# Minibinder design against the fluoride channel FluC

The target was the fluoride-specific ion channel FluC from Oceanobacillus.

Target sequence: MFFVGAGGAVGALLRYIISEYMKPLKAEKGIIFPVATWIINVSGSLLLGVLYGLDLPFELWLLLGVGFCGGYTTFSTFGKEVIDLLLDNKWLAAFWYISTSALLSIAAAWAGIHSVFIFS

Starting binder sequence: QKGEVLAESQEEDAEDSVTEIAKEYGNEKAGKKAIKEVDKFMNDFIKNGSDEELVVFSHPIAQVASAFFLAKEFLKDKASQ

Computed backbone of the complex, before any changes:
């Protein structure tokens, strides 16, 4: 529990930093698609896969895999973005956001696991 | 073990996010209904998944389930308005 909490705090801080960095880019280009959350969740899934493939001691798995990646990725921001799209009748955008996020996260996690096999 | 611990943590985080969103949008009743649906769906996934499957799929499944069930309950409430 302590490792999960400590890792989560660090992960959430990094997520915040990346999100703040991405805000000017989104506003500047007028993009409706929630690119920052999408990138954060997909990159977190990649890291998670790599961590699993490294066969870490369980304490490090709790710290880095469960804690850090859990804090780094986000469900609430994702959920709010989906809900806002649906309430604004942007059904196609919501469908693409959900579909691409899920599929790319699955692919990223799988690639992360197998990247360890290739380089080890 | 690693996959199960991860999937359980992600289910909890997803359910916490449903609570947060429902409260922010003023519809805690829809949030409570969505949490029950997410809990049932995720527990079936966790029960049946291999360790690798839980690692690969837990985040995207929790993410889709929480978003889908919450959106469903919000839209049902809006339709009854």
């Amino acid at each position: 529990m302590f490792f999960v909490g400590a890792g989560g705090a660090v992960g959430a801080l990094l997520r915040y930093i990346i999100s703040e960095y991405m805000k000017p880019l989104k506003a500047e280009k007028g993009i409706i698609f929630p690119v920052a959350t999408w990138i954060i969740n997909v990159s977190g899934s990649l890291l998670l896969g790599v961590l699993y493939g490294l066969d870490l001691p369980f304490e490090l798995w709790l710290l880095l895999g469960v804690g850090f990646c859990g804090g780094y990725t986000t469900f609430s921001t994702f959920g709010k973005e989906v809900i806002d799209l649906l309430l604004d009748n942007k059904w196609l955008a919501a469908f693409w956001y959900i579909s691409t996020s899920a599929l790319l996260s699955i692919a990223a996690a799988w690639a992360g696991i197998h990247s360890v096999f290739i380089f080890s | 073990q690693k996959g199960e611990v991860l999937a359980e943590s992600q289910e909890e985080d997803a359910e916490d996010s449903v609570t947060e969103i429902a409260k922010e949008y003023g519809n805690e009743k829809a949030g409570k209904k969505a949490i029950k649906e997410v809990d049932k769906f995720m527990n079936d996934f966790i029960k049946n998944g291999s360790d690798e499957e839980l690692v690969v799929f837990s985040h995207p499944i929790a993410q889709v389930a929480s978003a889908f069930f919450l959106a469903k309950e919000f839209l049902k409430d809006k339709a009854s308005q």

All structures were computer models, and every effect on binding was predicted from them rather than measured.

Round 1. K2Q and A71K were predicted to be tolerated, and the starting design remained the baseline. In the binder's first helix, Gln2 kept Lys2's backbone hydrogen bonds to the target's Leu56 and Trp61, but lost the salt bridge to Asp55 and the contact with Phe58. In the third helix, Lys71 reached the target's Leu86, which Ala71 had only grazed. Either the salt bridge mattered little or the new contact offset its loss.

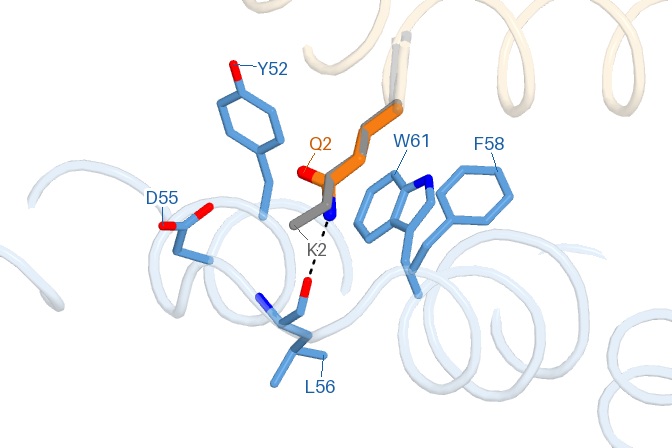
K2Q beside target Tyr52, Asp55, Leu56, Phe58 and Trp61, with the old side chain in gray, the new one in orange and the target in blue. Each close-up shows one of several predicted models, with close polar atoms joined by dashes; the text goes by what most predictions agree on, which may be fewer bonds.

Round 2. E20L, E24I, D51E and P60V were predicted to be severely damaging. The variant could not be placed reliably, so only the old contacts offered clues. Binder Glu20 and Glu24 had formed salt bridges with the target's Lys80, which hydrocarbon side chains cannot do. Asp51 had hydrogen-bonded to target Tyr52, and Pro60 had rested against target Ala102 and Ile106, where a branched valine may have fitted poorly.

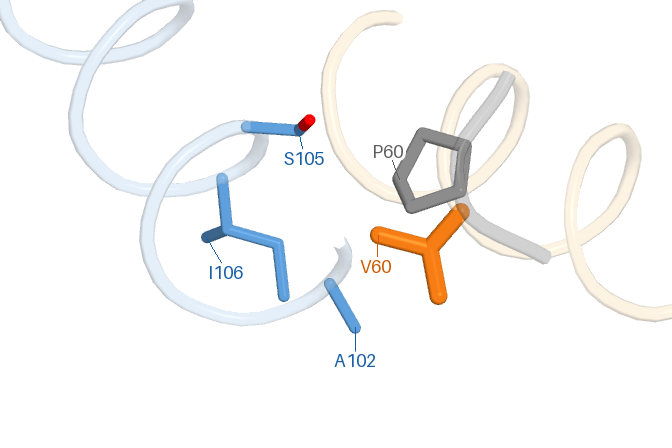
P60V with target Ala102, Ser105 and Ile106.

Round 3. With K2R, L6T, P60A and L75N, the design was expected to be a much weaker binder. Again no trustworthy complex emerged. Binder Leu6 had occupied the target's hydrophobic patch of Leu48, Trp61 and Val66, and Leu75 had lain against target Trp91. Polar replacements plausibly suited neither site, although the changes at Lys2 and Pro60 could also have contributed.

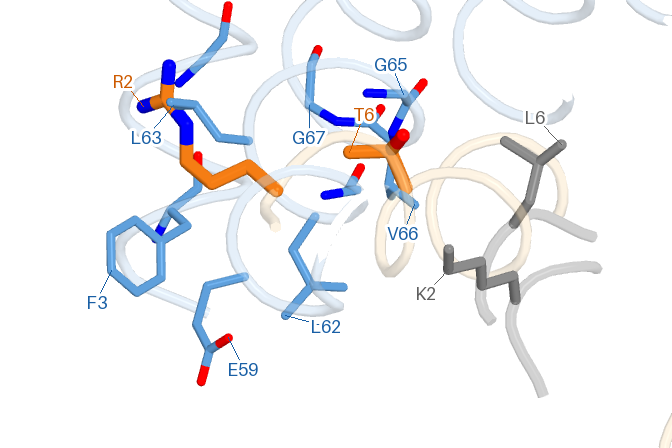
K2R and L6T, with the variant laid onto the earlier design's pose, near target Trp61, Leu62, Gly65 and Val66.

Round 4. L6H and P60L greatly underperformed in silico and left the binding mode uncertain. Histidine would have brought a polar ring to the target's Leu48 and Trp61, while leucine would have needed more room than proline beside target Ala102 and Ile106. Either could have disrupted the fit.

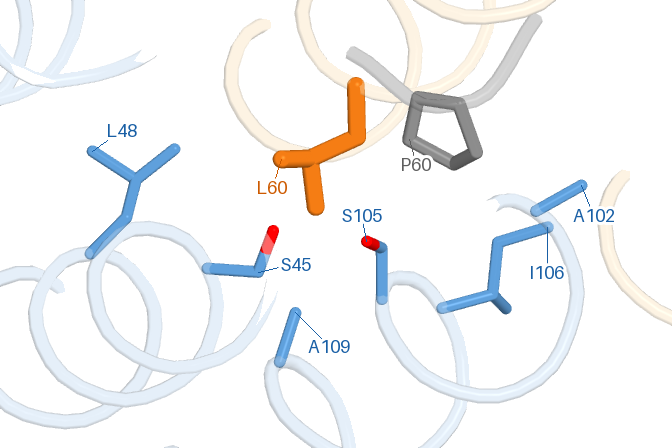
P60L among target Ser45, Leu48, Ala102, Ser105, Ile106 and Ala109.

Round 5. The predicted effect of Y25F and A71Y was neutral, so neither was kept. Binder Phe25 still touched the target's Ile83 and Leu87 but, lacking a hydroxyl, lost the hydrogen bond to Asp84. Tyr71 covered target Leu86 and Leu87, and binder Gln63 gained a hydrogen bond to the backbone of target Thr74. These gains may have balanced the loss.

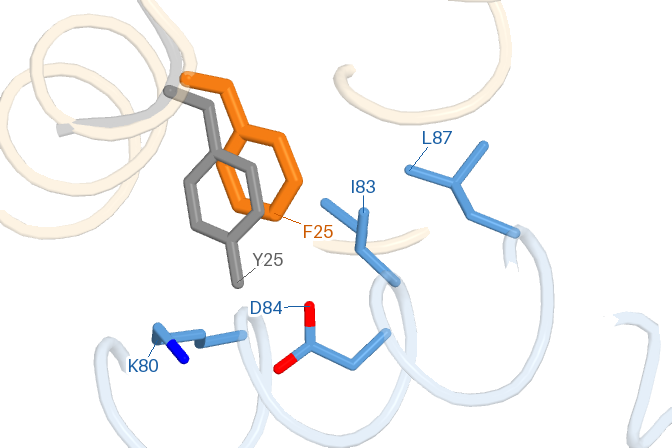
Y25F with target Lys80, Ile83, Asp84 and Leu87.

Round 6. The variant carrying L6V and P60G was predicted to bind better and became the baseline. Binder Val6 preserved the contacts with the target's Leu48, Trp61 and Val66 using a smaller, still hydrophobic side chain. Gly60 only brushed target Ala102 and Ile106, and binder Val56 shifted from target Ile106 and Ala109 to Trp110. Removing proline, which cannot donate a backbone hydrogen bond, may have let the third helix settle differently, but neither substitution was tested alone.

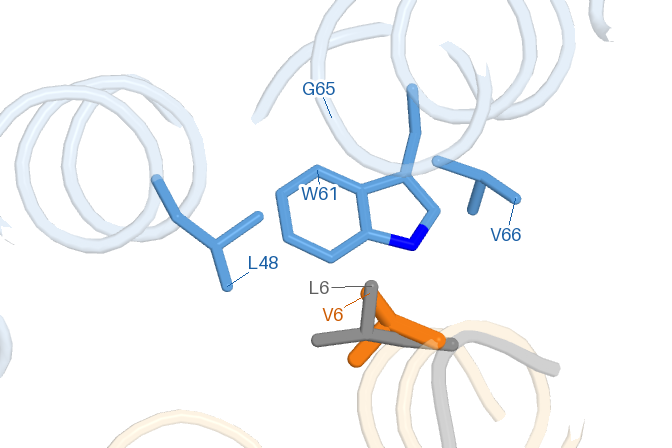
L6V with target Leu48, Trp61, Gly65 and Val66.

Round 7. A14E and F57M were expected to weaken binding sharply. No reliable model of the complex was obtained. Binder Ala14 had faced the target's Phe75, an awkward neighbor for a charged glutamate. Phe57 had lain against target Ile106, and flexible methionine may have been a poor stand-in for its ring.

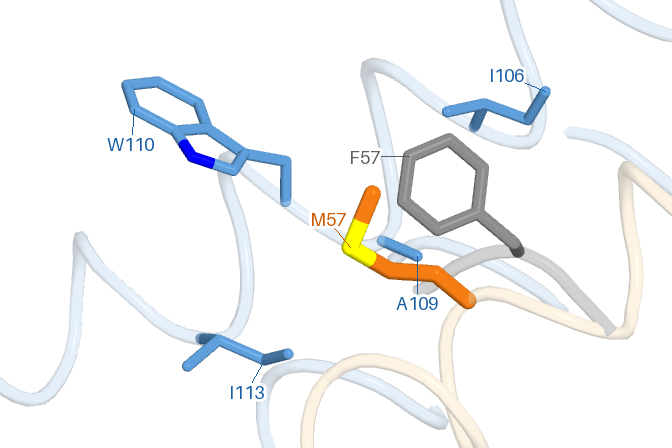
F57M with target Ile106, Ala109, Trp110 and Ile113.

Round 8. V56I and F57Y outperformed the baseline in silico and were carried forward. In the binder's third helix, Ile56 kept the contact with the target's Trp110 and extended to Ile113, while Tyr57 stayed against Ile106. Binder Glu52 also came to rest on target Tyr52. Wider hydrophobic coverage by isoleucine was a plausible explanation, as the tyrosine hydroxyl found no evident partner.

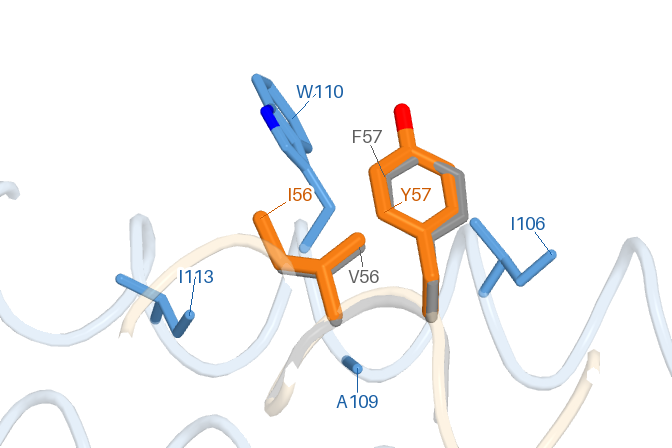
V56I and F57Y with target Ile106, Ala109, Trp110 and Ile113.

Round 9. S17A, E24A, E52D and Y57F left predicted binding essentially unchanged and were not adopted. Binder Ala17 still met the target's Phe75 and Ser76, and Phe57 still met Ile106. Ala24 gave up the salt bridge to target Lys80, whereas Asp52 added a hydrogen bond to target Tyr52. In this combination, neither that salt bridge nor the Tyr57 hydroxyl appeared essential.

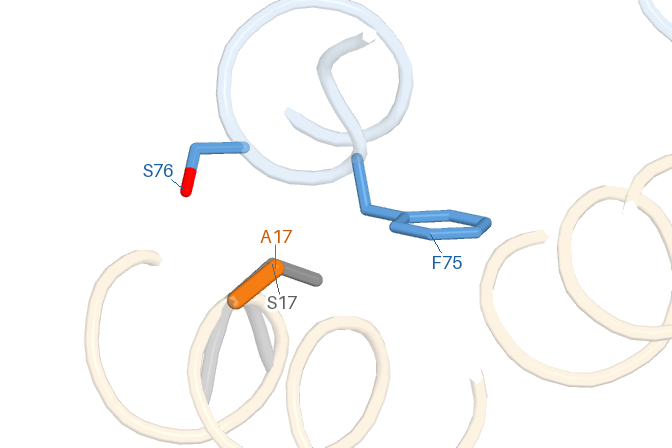
S17A with target Phe75 and Ser76.

Round 10. K2L, D13I, Y57F and G60V were predicted to bind far worse. Binder Leu2 stayed among the target's aromatic rings but lost the salt bridge to Asp55 and the hydrogen bond to Leu56. Ile13 touched target Gly70 and Phe75, Phe57 remained on Ile106, and Val60 pressed against Ala102 and Ile106. Despite new contacts elsewhere, binder Tyr25 lost its packing against target Ile83 and Leu87. Added bulk at position 60 may have shifted the binder, though the lost polar contacts offered another explanation.

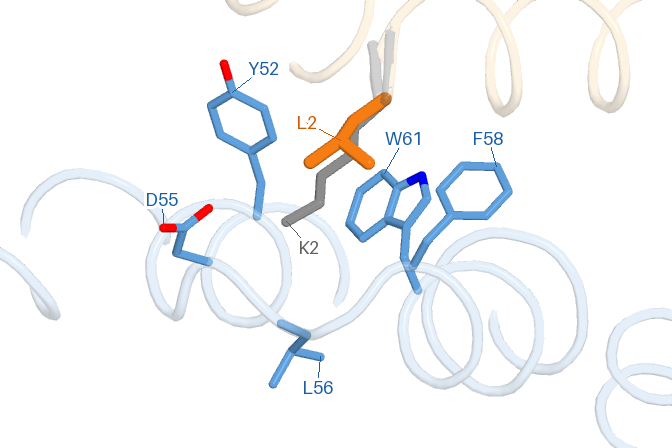
K2L with target Tyr52, Asp55, Leu56, Phe58 and Trp61.

Round 11. S9F, I21V, K47D and S66I were predicted to be advantageous, and all entered the baseline. Binder Ser9 had scarcely reached the target's Val66, whereas Phe9 spanned Met1, Val4 and Val66. Ile66 similarly made firm contact with target Phe75, which serine had only skimmed. Val21 kept target Gly79 and Lys80 but released Ser76, whose backbone now hydrogen-bonded to binder Ser17. Position 47, in the second helix, had no lasting target contact before or after. Covering more nonpolar surface was the likeliest source of the gain, although no substitution was isolated.

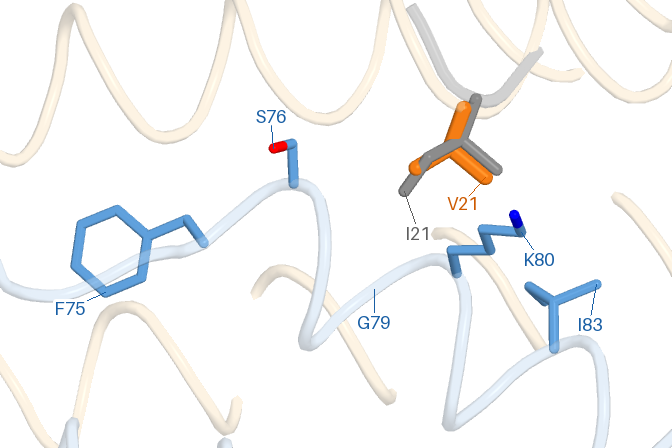
I21V with target Phe75, Ser76, Gly79, Lys80 and Ile83.

Round 12. F9E, E20L, Y25M and A62Q underperformed in silico. Binder Glu9 retained only the target's Val66, putting a charge where a ring had covered nonpolar surface. Leu20 lost the hydrogen bond that Glu20 had by then formed with target Ser76. Met25 kept target Ile83 but lost Lys80, Leu87 and the hydrogen bond to Asp84, while Gln62 remained on Phe75. Binder Glu24 also lost its salt bridge, so the decline may have reflected several losses along the first helix.

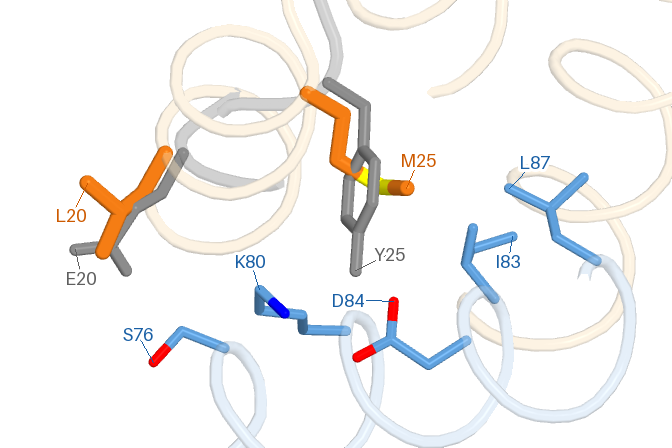
Y25M and E20L with target Ser76, Lys80, Ile83, Asp84 and Leu87.

Round 13. For F9Y, A14L, E52S and F74Y, the predicted effect was strongly negative. Binder Tyr9 exchanged the target's Met1 for Gly70, and Leu14 pressed on Phe75. Ser52 largely withdrew from target Tyr52, while Tyr74 stayed on Ile83. Binder Gln10 lost target Phe75, Val21 lost Gly79, and Gln63 lost its hydrogen bond to the Ser101 backbone. Crowding at position 14 would also fit round 7, but these modest contact changes did not fully explain so large a drop.

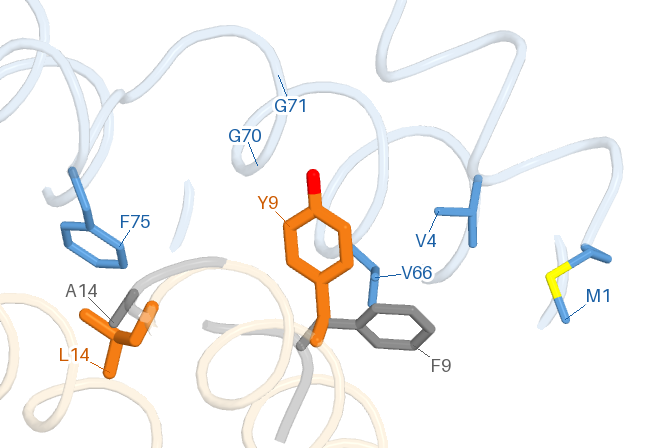
F9Y and A14L with target Met1, Val4, Val66, Gly70, Gly71 and Phe75.

Round 14. G49A and Q63E were predicted to be tolerated, without displacing the baseline. Binder position 49 lay in a loop and made no stable target contact with either residue. Glu63 stayed against the target's Phe75, Phe78 and Ser101, but traded hydrogen bonds with Ser105 and the Ser101 backbone for ones with Asn41, the Ser101 side chain and the Ala102 backbone. Binder Glu20 and His59 lost their hydrogen bonds. The polar network seemed rearranged rather than improved.

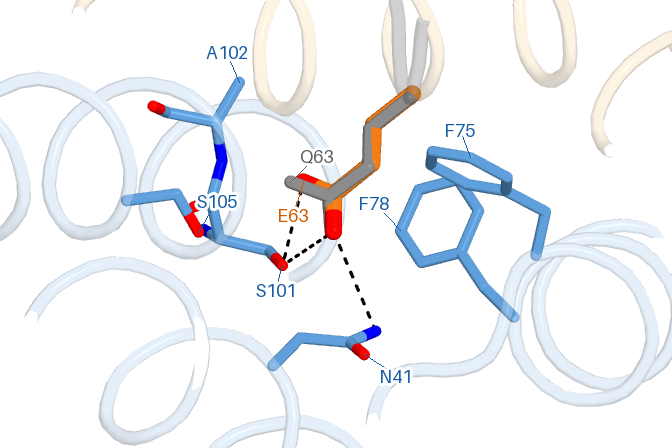
Q63E with target Asn41, Phe75, Phe78, Ser101, Ala102 and Ser105.

Round 15. Q1P, E20S, Y25H and Q63E performed on a par with the baseline in silico and were set aside. Binder Pro1 lost the target's Phe58, and Ser20 no longer reached Ser76, suggesting that both contacts were dispensable. His25 preserved the contact with target Ile83 and the hydrogen bond to Asp84, though it released Lys80 and Leu87. Glu63 made the same bonds as in round 14.

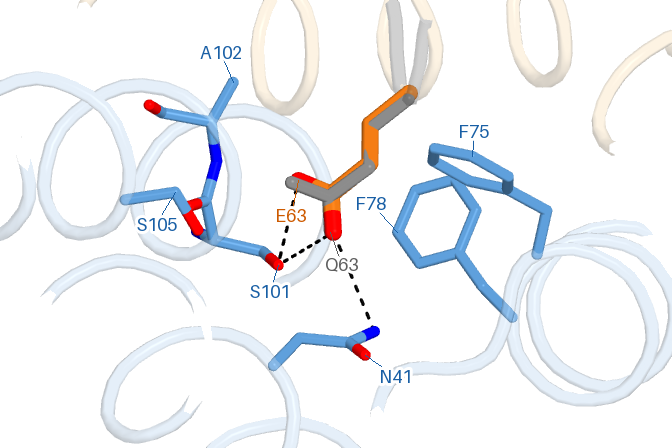
Q63E with target Asn41, Phe75, Phe78, Ser101, Ala102 and Ser105.

Round 16. With H59Q and Q63E, the design was expected to be neither a stronger nor a weaker binder, and the baseline stood. Binder His59 had touched the target's Asn41, Thr73 and Phe75 and hydrogen-bonded to Ser45. Gln59 kept Phe75 and bonded instead to Ser105 and the Asn41 backbone. Glu63 remained against target Phe75, Phe78 and Ser101 and bonded to the Ala102 backbone. This polar patch apparently accepted more than one arrangement of partners.

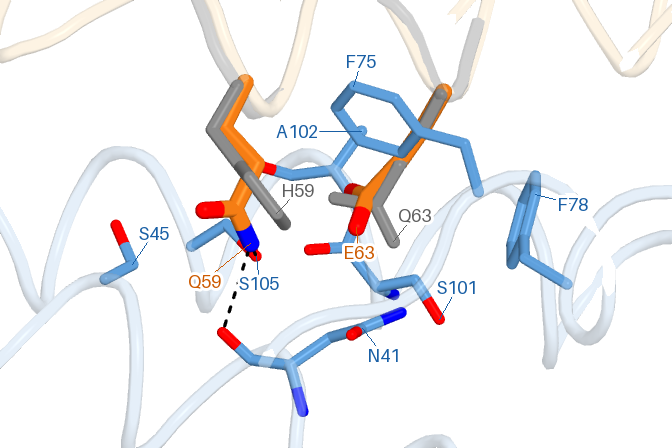
Q63E and H59Q with target Asn41, Ser45, Phe75, Phe78, Ser101, Ala102 and Ser105.

The best design came from round 11 and carried L6V, S9F, I21V, K47D, V56I, F57Y, P60G and S66I. It was predicted to bind far better than the starting design, with a confidently modelled interface.

Final binder sequence: QKGEVVAEFQEEDAEDSVTEVAKEYGNEKAGKKAIKEVDKFMNDFIDNGSDEELVIYSHGIAQVAIAFFLAKEFLKDKASQ

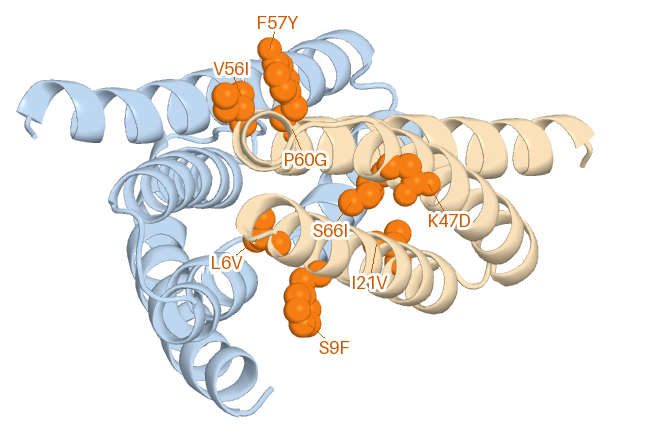
The whole final complex, with the target in pale blue, the binder in pale orange and the side chains that differ from the start as orange spheres.

Overall, the predictions favored a binder whose first and third helices covered the target's nonpolar surfaces without crowding them. In the first helix, this meant valine at position 6 against target Leu48, Trp61 and Val66, and phenylalanine at 9 against Met1, Val4 and Val66. In the third, it meant isoleucine at 56 against Trp110 and Ile113, an aromatic ring at 57 against Ile106, glycine at 60, and isoleucine at 66 against Phe75.

Between and around these contacts, the models favored side chains able to hydrogen-bond but allowed some choice: lysine or glutamine at binder position 2, histidine or glutamine at 59, and glutamine or glutamate at 63. Position 25 accepted several rings against target Ile83, and individual salt bridges appeared expendable. The predictions argued against polar residues at 6, a charge at 9, enlarging Ala14, and replacing Gly60 with a bulkier residue. Because substitutions were always made in groups, these preferences remained inferences about each position.